# Reading an antibody interface with a DivIVA domain-containing protein

The target is a DivIVA domain-containing protein from Micromonosporaceae.

Target sequence, possibly a single domain: MSRDFVVVLRGYNRAEVDQVVALAEEALASGNSVSQAAARTAISEAGFSVALRGYDRGEVDQELARLLEKLG

Starting antibody Fv, with each chain numbered sequentially: VH: QVQLVESGGGVVRPGRSLRLSCAASGFTFSDQFMNWVRQAPGKGLEWVAYIEDDGDHKYYRDSVKGRFTISRDDSKNTLYLQMNSLRTEDTAVYYCARDEYRESPDIITFLIMDVWGLGTTVTVSS VL: DIVMTQSPLSLSVTPGEPASISCRSSQSLVDDDGDSILDWYLQKPGHSPQLLIYLASNRYSGVPDRFSGSGSGTEYTLKISRVEAEDVGVYYCMQAGSLPLTFGQGTKLEIK

Here is the predicted structure of the unmutated complex.
């Protein structure tokens, strides 16, 4: 049940975004406090490379903000 | 036909500012992503900055981030590079290049730097 | 940043003979759609760069068919089947798959 971001010219690297989102979703599902701390750090420190074709930056930024809020 | 002409280069001391312009003609400027690329004397090509057609999404190489500002005025078909806090290592010929949108049967969309300007020379020396 | 390494850095060729220029990237240039995002440019003496090859193997409009590009992953090659005097200049590969865009160091082609 992952979100589908729109793919655009000069968006965020898809694999890099997918990795951070997956980490956050797994942490939320488990409820493990160590994984949730790691996920918050991964989101806060995320710097995605900009690819030729990648995910819309606004949509990614919005989803990461939502996930971060849920991680508390 | 399709043409890019840079201007605004000159000789300045370190710490000063210059504003480069790139006048575009022969195509719909507002539809294109644009780049600045530079070449230090006797050296290779180095990408500097990129601006999307919306004028809002801008990208810089690390060494100029915070000092240079790329911008565009679609009503004047002109790309700009505001260069502040210039350093001797910024000495180069500066080219503008359009990033032409393309697609083909085998490739959904991609960008190519197909048209380059003639360049304008910036010299930063004490 | 993706580092692009060209070899040789200088090449001296007898007119009519072939030339080959290699370009290696520090990471794969193949994107999620399977395209190799690697372009080749020629800068003739006293001129601005001109596009020769895009997406590893596609000749840009007006480029003679003696120019061809190949490669995938981290290794790419530009070939000139028969070098002519007008081919003199510096050849650059550039990866366009990730910002910042990065060029190889250039390969200077001269005529013997």
């Amino acid at each position: 049940m992952s979100r589908d971001f729109v793919v655009v010219l000069r968006g965020y690297n898809r694999a890099e975004v997918d990795q951070v989102v997956a980490l956050a979703e797994e942490a939320l599902a488990s409820g493990n406090s160590v994984s949730q701390a790691a996920a918050r750090t991964a989101i806060s420190e995320a710097g995605f490379s900009v690819a030729l074709r990648g995910y819309d930056r606004g949509e990614v930024d919005q989803e990461l903000a939502r996930l971060l809020e849920k991680l508390g | 036909q399709v043409q890019l002409v840079e201007s605004g280069g000159g000789v300045v001391r370190p710490g000063r500012s210059l504003r480069l312009s790139c006048a575009a003609s022969g195509f719909t400027f507002s539809d294109q992503f644009m780049n600045w690329v530079r070449q230090a004397p006797g050296k290779g090509l180095e990408w500097v900055a990129y601006i999307e057609d919306d004028g809002d999404h801008k990208y810089y190489r690390d060494s100029v981030k915070g000092r240079f500002t790329i911008s565009r005025d679609d009503s004047k078909n002109t790309l700009y590079l505001q260069m502040n806090s210039l350093r001797t290592e910024d000495t180069a010929v500066y080219y503008c290049a359009r990033d032409e949108y393309r697609e083909s049967p085998d490739i959904i969309t991609f960008l190519i730097m197909d048209v380059w300007g003639l360049g304008t020379t910036v010299t930063v020396s004490s | 940043d993706i580092v692009m390494t060209q070899s040789p850095l200088s090449l001296s060729v007898t007119p009519g003979e072939p030339a080959s220029i290699s370009c290696r990237s520090s990471q794969s240039l193949v994107d999620d759609d399977g395209d190799s995002i690697l372009d080749w440019y020629l800068q003739k003496p006293g001129h601005s760069p001109q596009l020769l090859i895009y997406l590893a193997s596609n000749r840009y409009s007006g480029v003679p068919d003696r120019f061809s590009g190949s490669g995938s992953g981290t290794e790419y090659t530009l070939k000139i089947s028969r070098v002519e005097a007008e081919d003199v200049g510096v050849y650059y590969c550039m990866q366009a798959g990730s910002l910042p865009l990065t060029f190889g160091q250039g390969t200077k082609l001269e005529i013997k």

Nothing here has been measured: every structure and every outcome is a prediction.

## 1. VL Asp31Glu/Gly97Tyr

The VL Asp31Glu/Gly97Tyr mutant ranks far worse than the starting design, which remains the incumbent. Originally, VL Asp31 forms a salt bridge with target Arg53, and VL Gly97 shares a backbone hydrogen bond with target Leu52. The mutant cannot be placed reliably on the target, so its contacts are unknown. Either the longer acid or the new ring could be responsible.

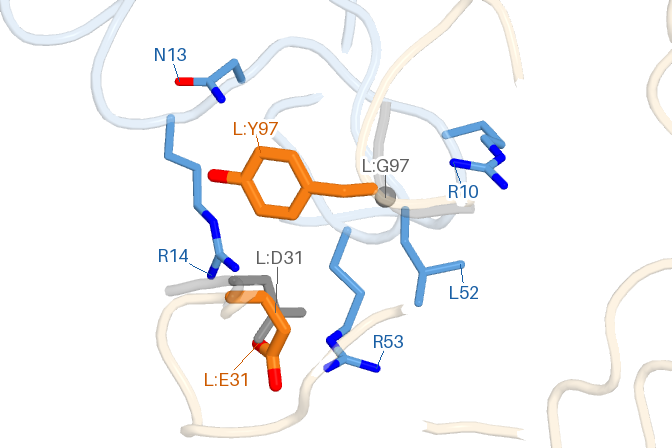
VL Asp31Glu/Gly97Tyr laid onto the starting pose, with old side chains in gray, new ones in orange, and target Arg10, Asn13, Arg14, Leu52 and Arg53 in blue. Each close-up shows one of several predicted models, with close polar atoms joined by dashes; some don't hold up in repeat predictions, and the text doesn't count them.

## 2. VL Ser98Ile

With VL Ser98Ile, the modelled interface improves, and the substitution is carried forward. This CDR-L3 serine only grazes target Arg10 and the loop from Ser49 to Ala51. Isoleucine packs against target Ala51, while neighbouring VL Gly97 gains a backbone hydrogen bond to target Arg10. A larger, nonpolar side chain probably seats the two loops together more snugly.

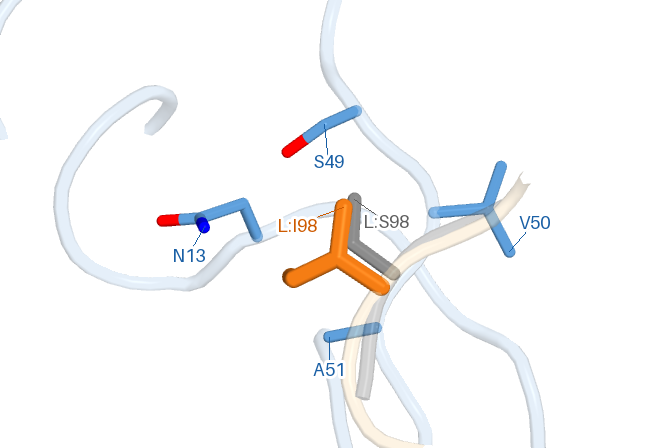
VL Ser98Ile beside target Asn13, Ser49, Val50 and Ala51.

## 3. VH Phe110Tyr/VL Asp35Asn

Combining VH Phe110Tyr with VL Asp35Asn gives a mutant that ranks far worse. In the incumbent, VH Phe110 makes only glancing contact, whereas VL Asp35 pairs with the positive charge of target Arg53. Neutralizing that acid is a plausible cause, but the mutant has no trustworthy pose, and the tyrosine's added hydroxyl cannot be ruled out.

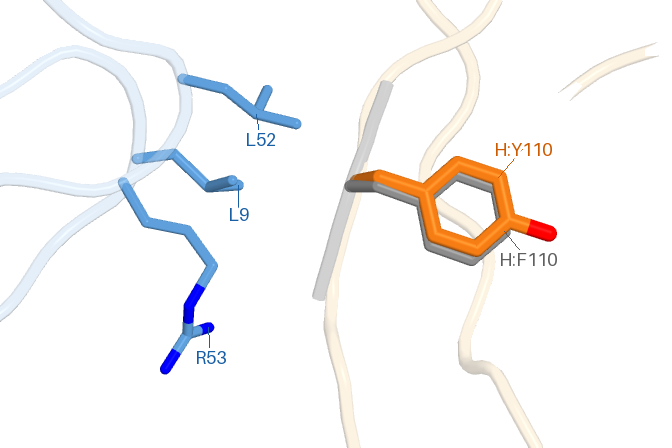
VH Phe110Tyr with target Leu9, Leu52 and Arg53.

## 4. VH Tyr50Glu/VL Asp31Gln

VH Tyr50Glu/VL Asp31Gln ranks about level with the incumbent and is not kept. At VH position 50, packing against target Arg10 gives way to a salt bridge with it. At VL position 31, the salt bridge to target Arg53 is replaced by a hydrogen bond to target Arg14.

Target Arg10 also gains packing from VH Tyr59 but loses its hydrogen bonds to the VL Ala96 and Gly97 backbone, and VL Asp33 loses its salt bridge to target Arg14. The gains and losses may simply cancel.

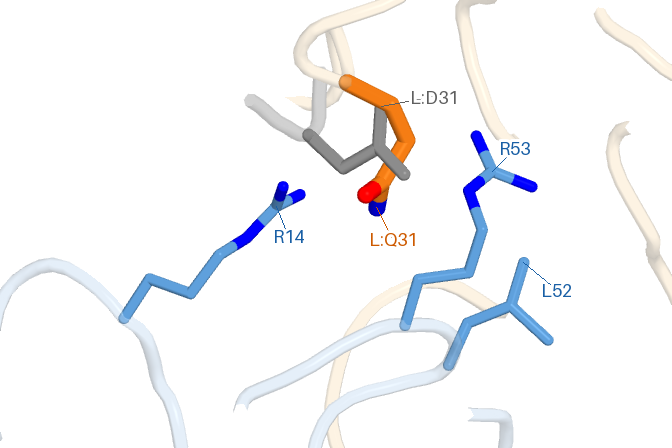
VL Asp31Gln near target Arg14, Leu52 and Arg53.

## 5. VH Thr109Pro

The VH Thr109Pro mutant ranks better and becomes the incumbent. Like threonine, proline rests against target Leu9 and hydrogen-bonds through its backbone to target Arg53. That arginine gains another bond, to the VH Ile108 backbone, while losing its salt bridge with VL Asp33. Because proline restricts backbone rotation, it may hold CDR-H3 in a shape that suits the arginine.

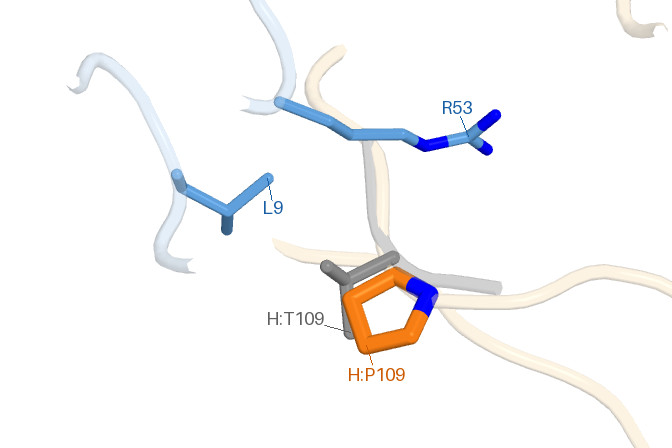
VH Thr109Pro with target Leu9 and Arg53.

## 6. VH Ile108Pro

VH Ile108Pro leaves the ranking essentially unchanged, so isoleucine stays. Both residues pack against target Arg53 and make a backbone hydrogen bond to it, and the mutant restores that arginine's salt bridge with VL Asp33. Proline lacks an amide hydrogen but keeps its carbonyl, which presumably lets the backbone bond survive.

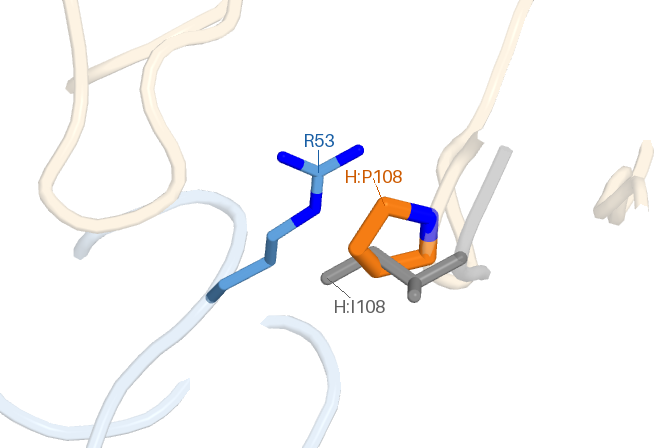
VH Ile108Pro next to target Arg53.

## 7. VH Phe110Pro

With VH Phe110Pro, the modelled interface deteriorates sharply. Neither residue has much contact with the target, but the surroundings shift. VH Pro109 loses both its packing on target Leu9 and its bond to target Arg53, VH Phe33 leaves target Arg10, and VH Ile108 picks up target Val7, Val8 and Leu9. Proline here probably distorts CDR-H3, whether by constraining the backbone or by removing a supporting ring.

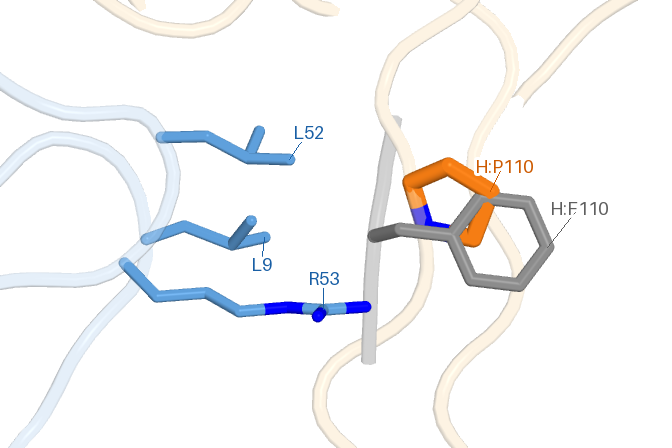
VH Phe110Pro alongside target Leu9, Leu52 and Arg53.

## 8. VL Asp35Phe

VL Asp35Phe ranks far worse than the incumbent. The aspartate's salt bridge to target Arg53 disappears, and phenylalanine finds no lasting contact in its place. The arginine also loses its bond to the VH Ile108 backbone, although it regains VL Asp33. Together with mutant 3, this suggests that a negative charge matters at VL position 35 and that a nearby acid cannot stand in for it.

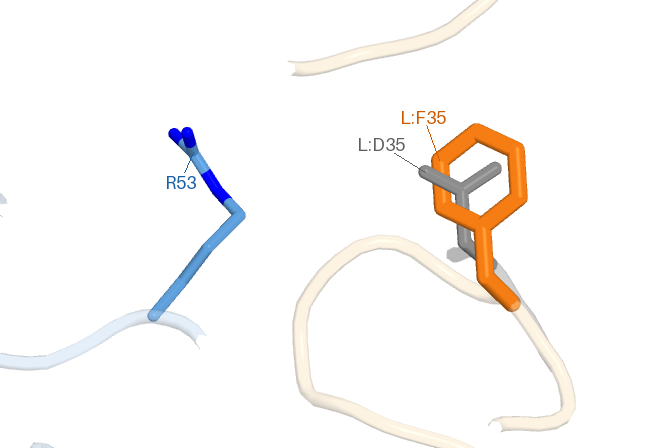
VL Asp35Phe with target Arg53.

## 9. VL Ile37Tyr

After VL Ile37Tyr, the modelled interface deteriorates severely. Isoleucine lies against target Leu52. Tyrosine keeps that contact and adds packing and a hydrogen bond with target Arg53, which also recovers its salt bridge to VL Asp33. These contacts do not explain the result, though the larger, more polar ring may fit poorly.

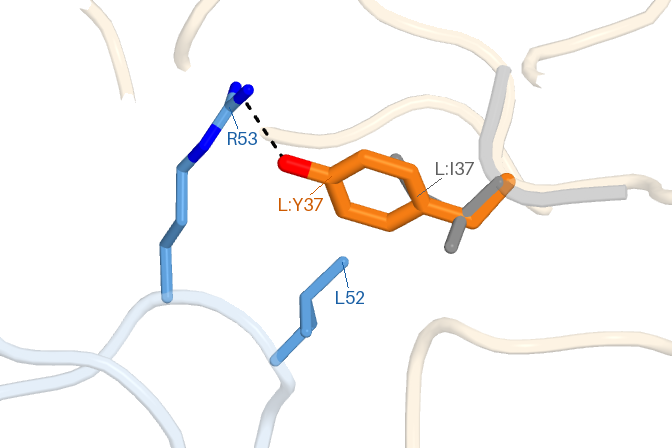
VL Ile37Tyr beside target Leu52 and Arg53.

## 10. VL Leu99Trp

The VL Leu99Trp mutant ranks far worse. Tryptophan reproduces leucine's packing on target Arg10 and Val50, along with the backbone hydrogen bond to Val50. The only contact lost is between VH Phe33 and target Arg10. The bulky indole may crowd that region, but the contacts alone hardly account for so large a drop.

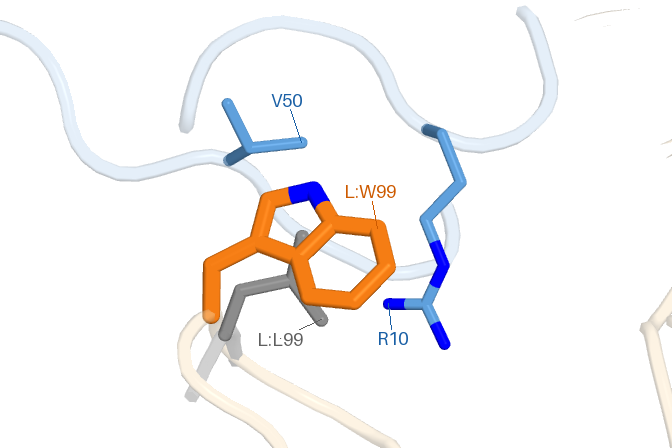
VL Leu99Trp with target Arg10 and Val50.

## 11. VH Tyr59Ile/VL Gly97Tyr

VH Tyr59Ile/VL Gly97Tyr roughly ties with the incumbent, and neither substitution is kept. VH Ile59 still touches target Val50 but cannot make tyrosine's hydrogen bond to target Arg57, which also loses contact with VH His57. VL Tyr97 retains the backbone bonds to target Arg10 and Leu52 and adds packing on Ala51. Target Arg53 trades its bond to VH Ile108 for a salt bridge with VL Asp33.

Tyrosine can therefore fit at VL position 97. That casts suspicion on VL Asp31Glu in mutant 1, although the backgrounds differ.

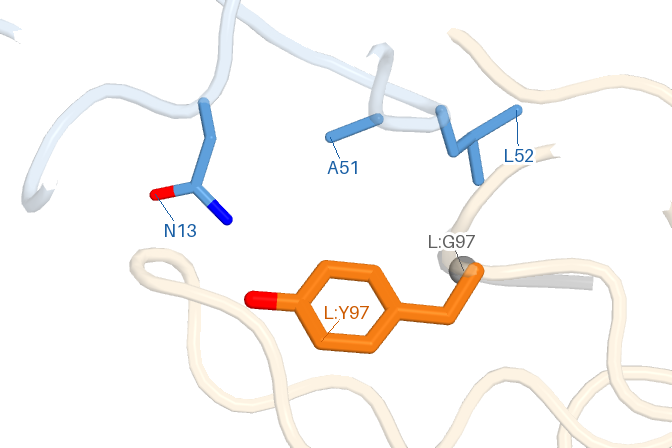
VL Gly97Tyr near target Asn13, Ala51 and Leu52.

## 12. VH Tyr50Trp/VL Gly97Arg

With VH Tyr50Trp/VL Gly97Arg, the modelled interface improves, and both substitutions join the incumbent. VH Trp50 packs against target Arg10 as tyrosine does, and VL Arg97 preserves the backbone bonds to target Arg10 and Leu52. No new contact explains the gain, and VH Tyr59 even loses its hydrogen bond to target Arg57. A broader aromatic face may suit the flat, charged end of target Arg10, but neither substitution is tested alone.

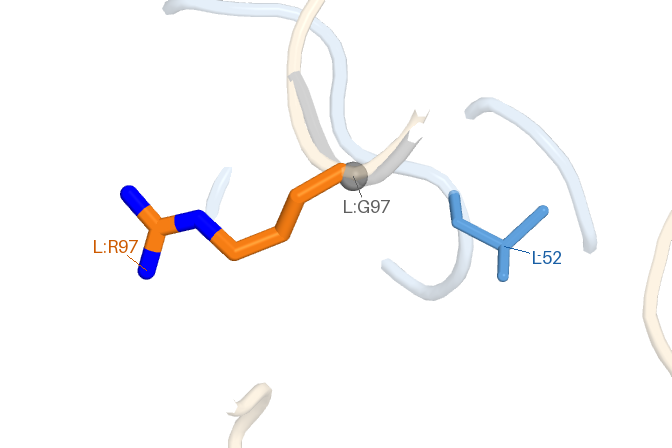
VL Gly97Arg with target Leu52.

## 13. VH Phe33Val

VH Phe33Val ranks worse. The incumbent's CDR-H1 phenylalanine lies against both target Leu9 and Arg10, whereas valine makes no consistent contact with the target. Valine is also hydrophobic, so the likely problem is its shorter reach.

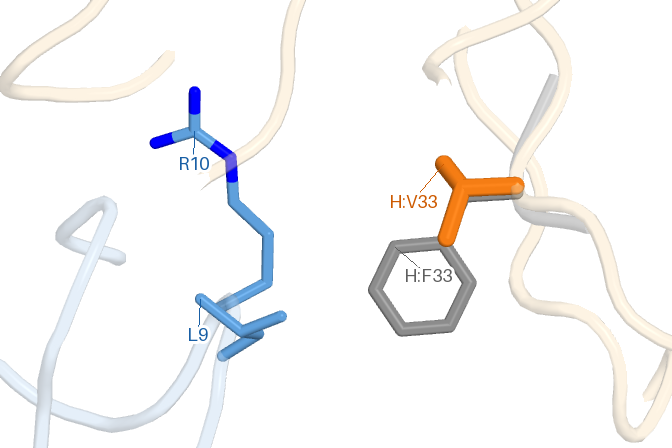
VH Phe33Val with target Leu9 and Arg10.

## 14. VH Ile108Pro

Repeated on the current incumbent, VH Ile108Pro makes no appreciable difference and is not adopted. The packing and backbone bond with target Arg53 persist, though VH Phe33 loses touch with target Arg10. Two similar results suggest that either side chain serves here.

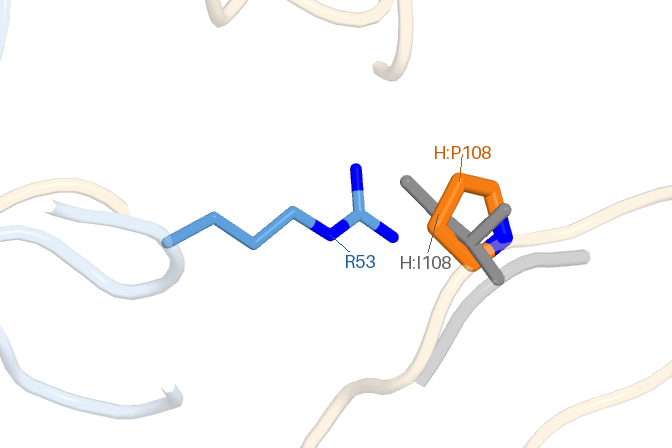
VH Ile108Pro beside target Arg53.

## 15. VH Phe110Tyr/Leu111Phe

The VH Phe110Tyr/Leu111Phe mutant ranks far worse. VH Tyr110 only brushes the target, like the phenylalanine it replaces. VH Phe111 keeps leucine's contacts with target Leu9 and Leu52 and also reaches Arg10, so lost contacts are not the explanation. Crowding is possible, but VH Phe110Tyr also appears in mutant 3, and either substitution could be at fault.

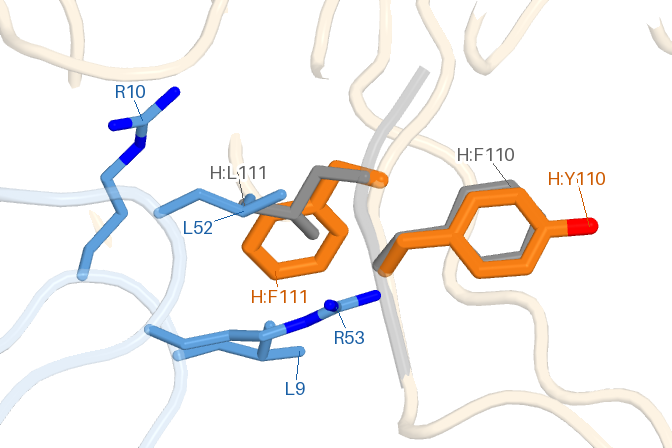
VH Phe110Tyr/Leu111Phe among target Leu9, Arg10, Leu52 and Arg53.

## What the predictions favor

The best design is mutant 12, which carries VH Tyr50Trp/Thr109Pro and VL Gly97Arg/Ser98Ile. It ranks far better than the start, and its interface is predicted with confidence.

Final sequence: VH: QVQLVESGGGVVRPGRSLRLSCAASGFTFSDQFMNWVRQAPGKGLEWVAWIEDDGDHKYYRDSVKGRFTISRDDSKNTLYLQMNSLRTEDTAVYYCARDEYRESPDIIPFLIMDVWGLGTTVTVSS VL: DIVMTQSPLSLSVTPGEPASISCRSSQSLVDDDGDSILDWYLQKPGHSPQLLIYLASNRYSGVPDRFSGSGSGTEYTLKISRVEAEDVGVYYCMQARILPLTFGQGTKLEIK

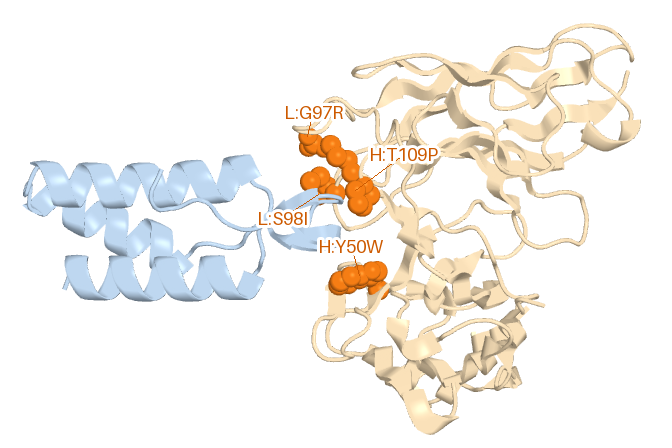
The whole final complex, with the target in pale blue, the binder in pale orange, and side chains that differ from the start as orange spheres.

Around target Arg53 and Arg14, the predictions favor acids in CDR-L1. VL Asp31 and Asp35 pair with the former, and VL Asp32 and Asp33 with the latter, with the clearest evidence for keeping VL Asp35. The backbone at VH positions 108 and 109 also holds target Arg53. Proline is favored at VH 109, neutral at 108 and strongly disfavored at 110, where phenylalanine remains the safest choice.

Target Arg10 is best served by aromatic rings at VH positions 33 and 50, plus backbone hydrogen bonds from CDR-L3. That loop also bonds to the backbone of target Val50 and Leu52. Within it, VL position 97 accommodates varied side chains, while VL position 98 prefers nonpolar isoleucine to serine.

Against hydrophobic target Leu9, Val50 and Leu52, the predictions favor keeping the medium-sized aliphatic side chains of VL Ile37, VL Leu99 and, less certainly, VH Leu111. Avoid aromatic replacements there, even when they appear to preserve or add contacts.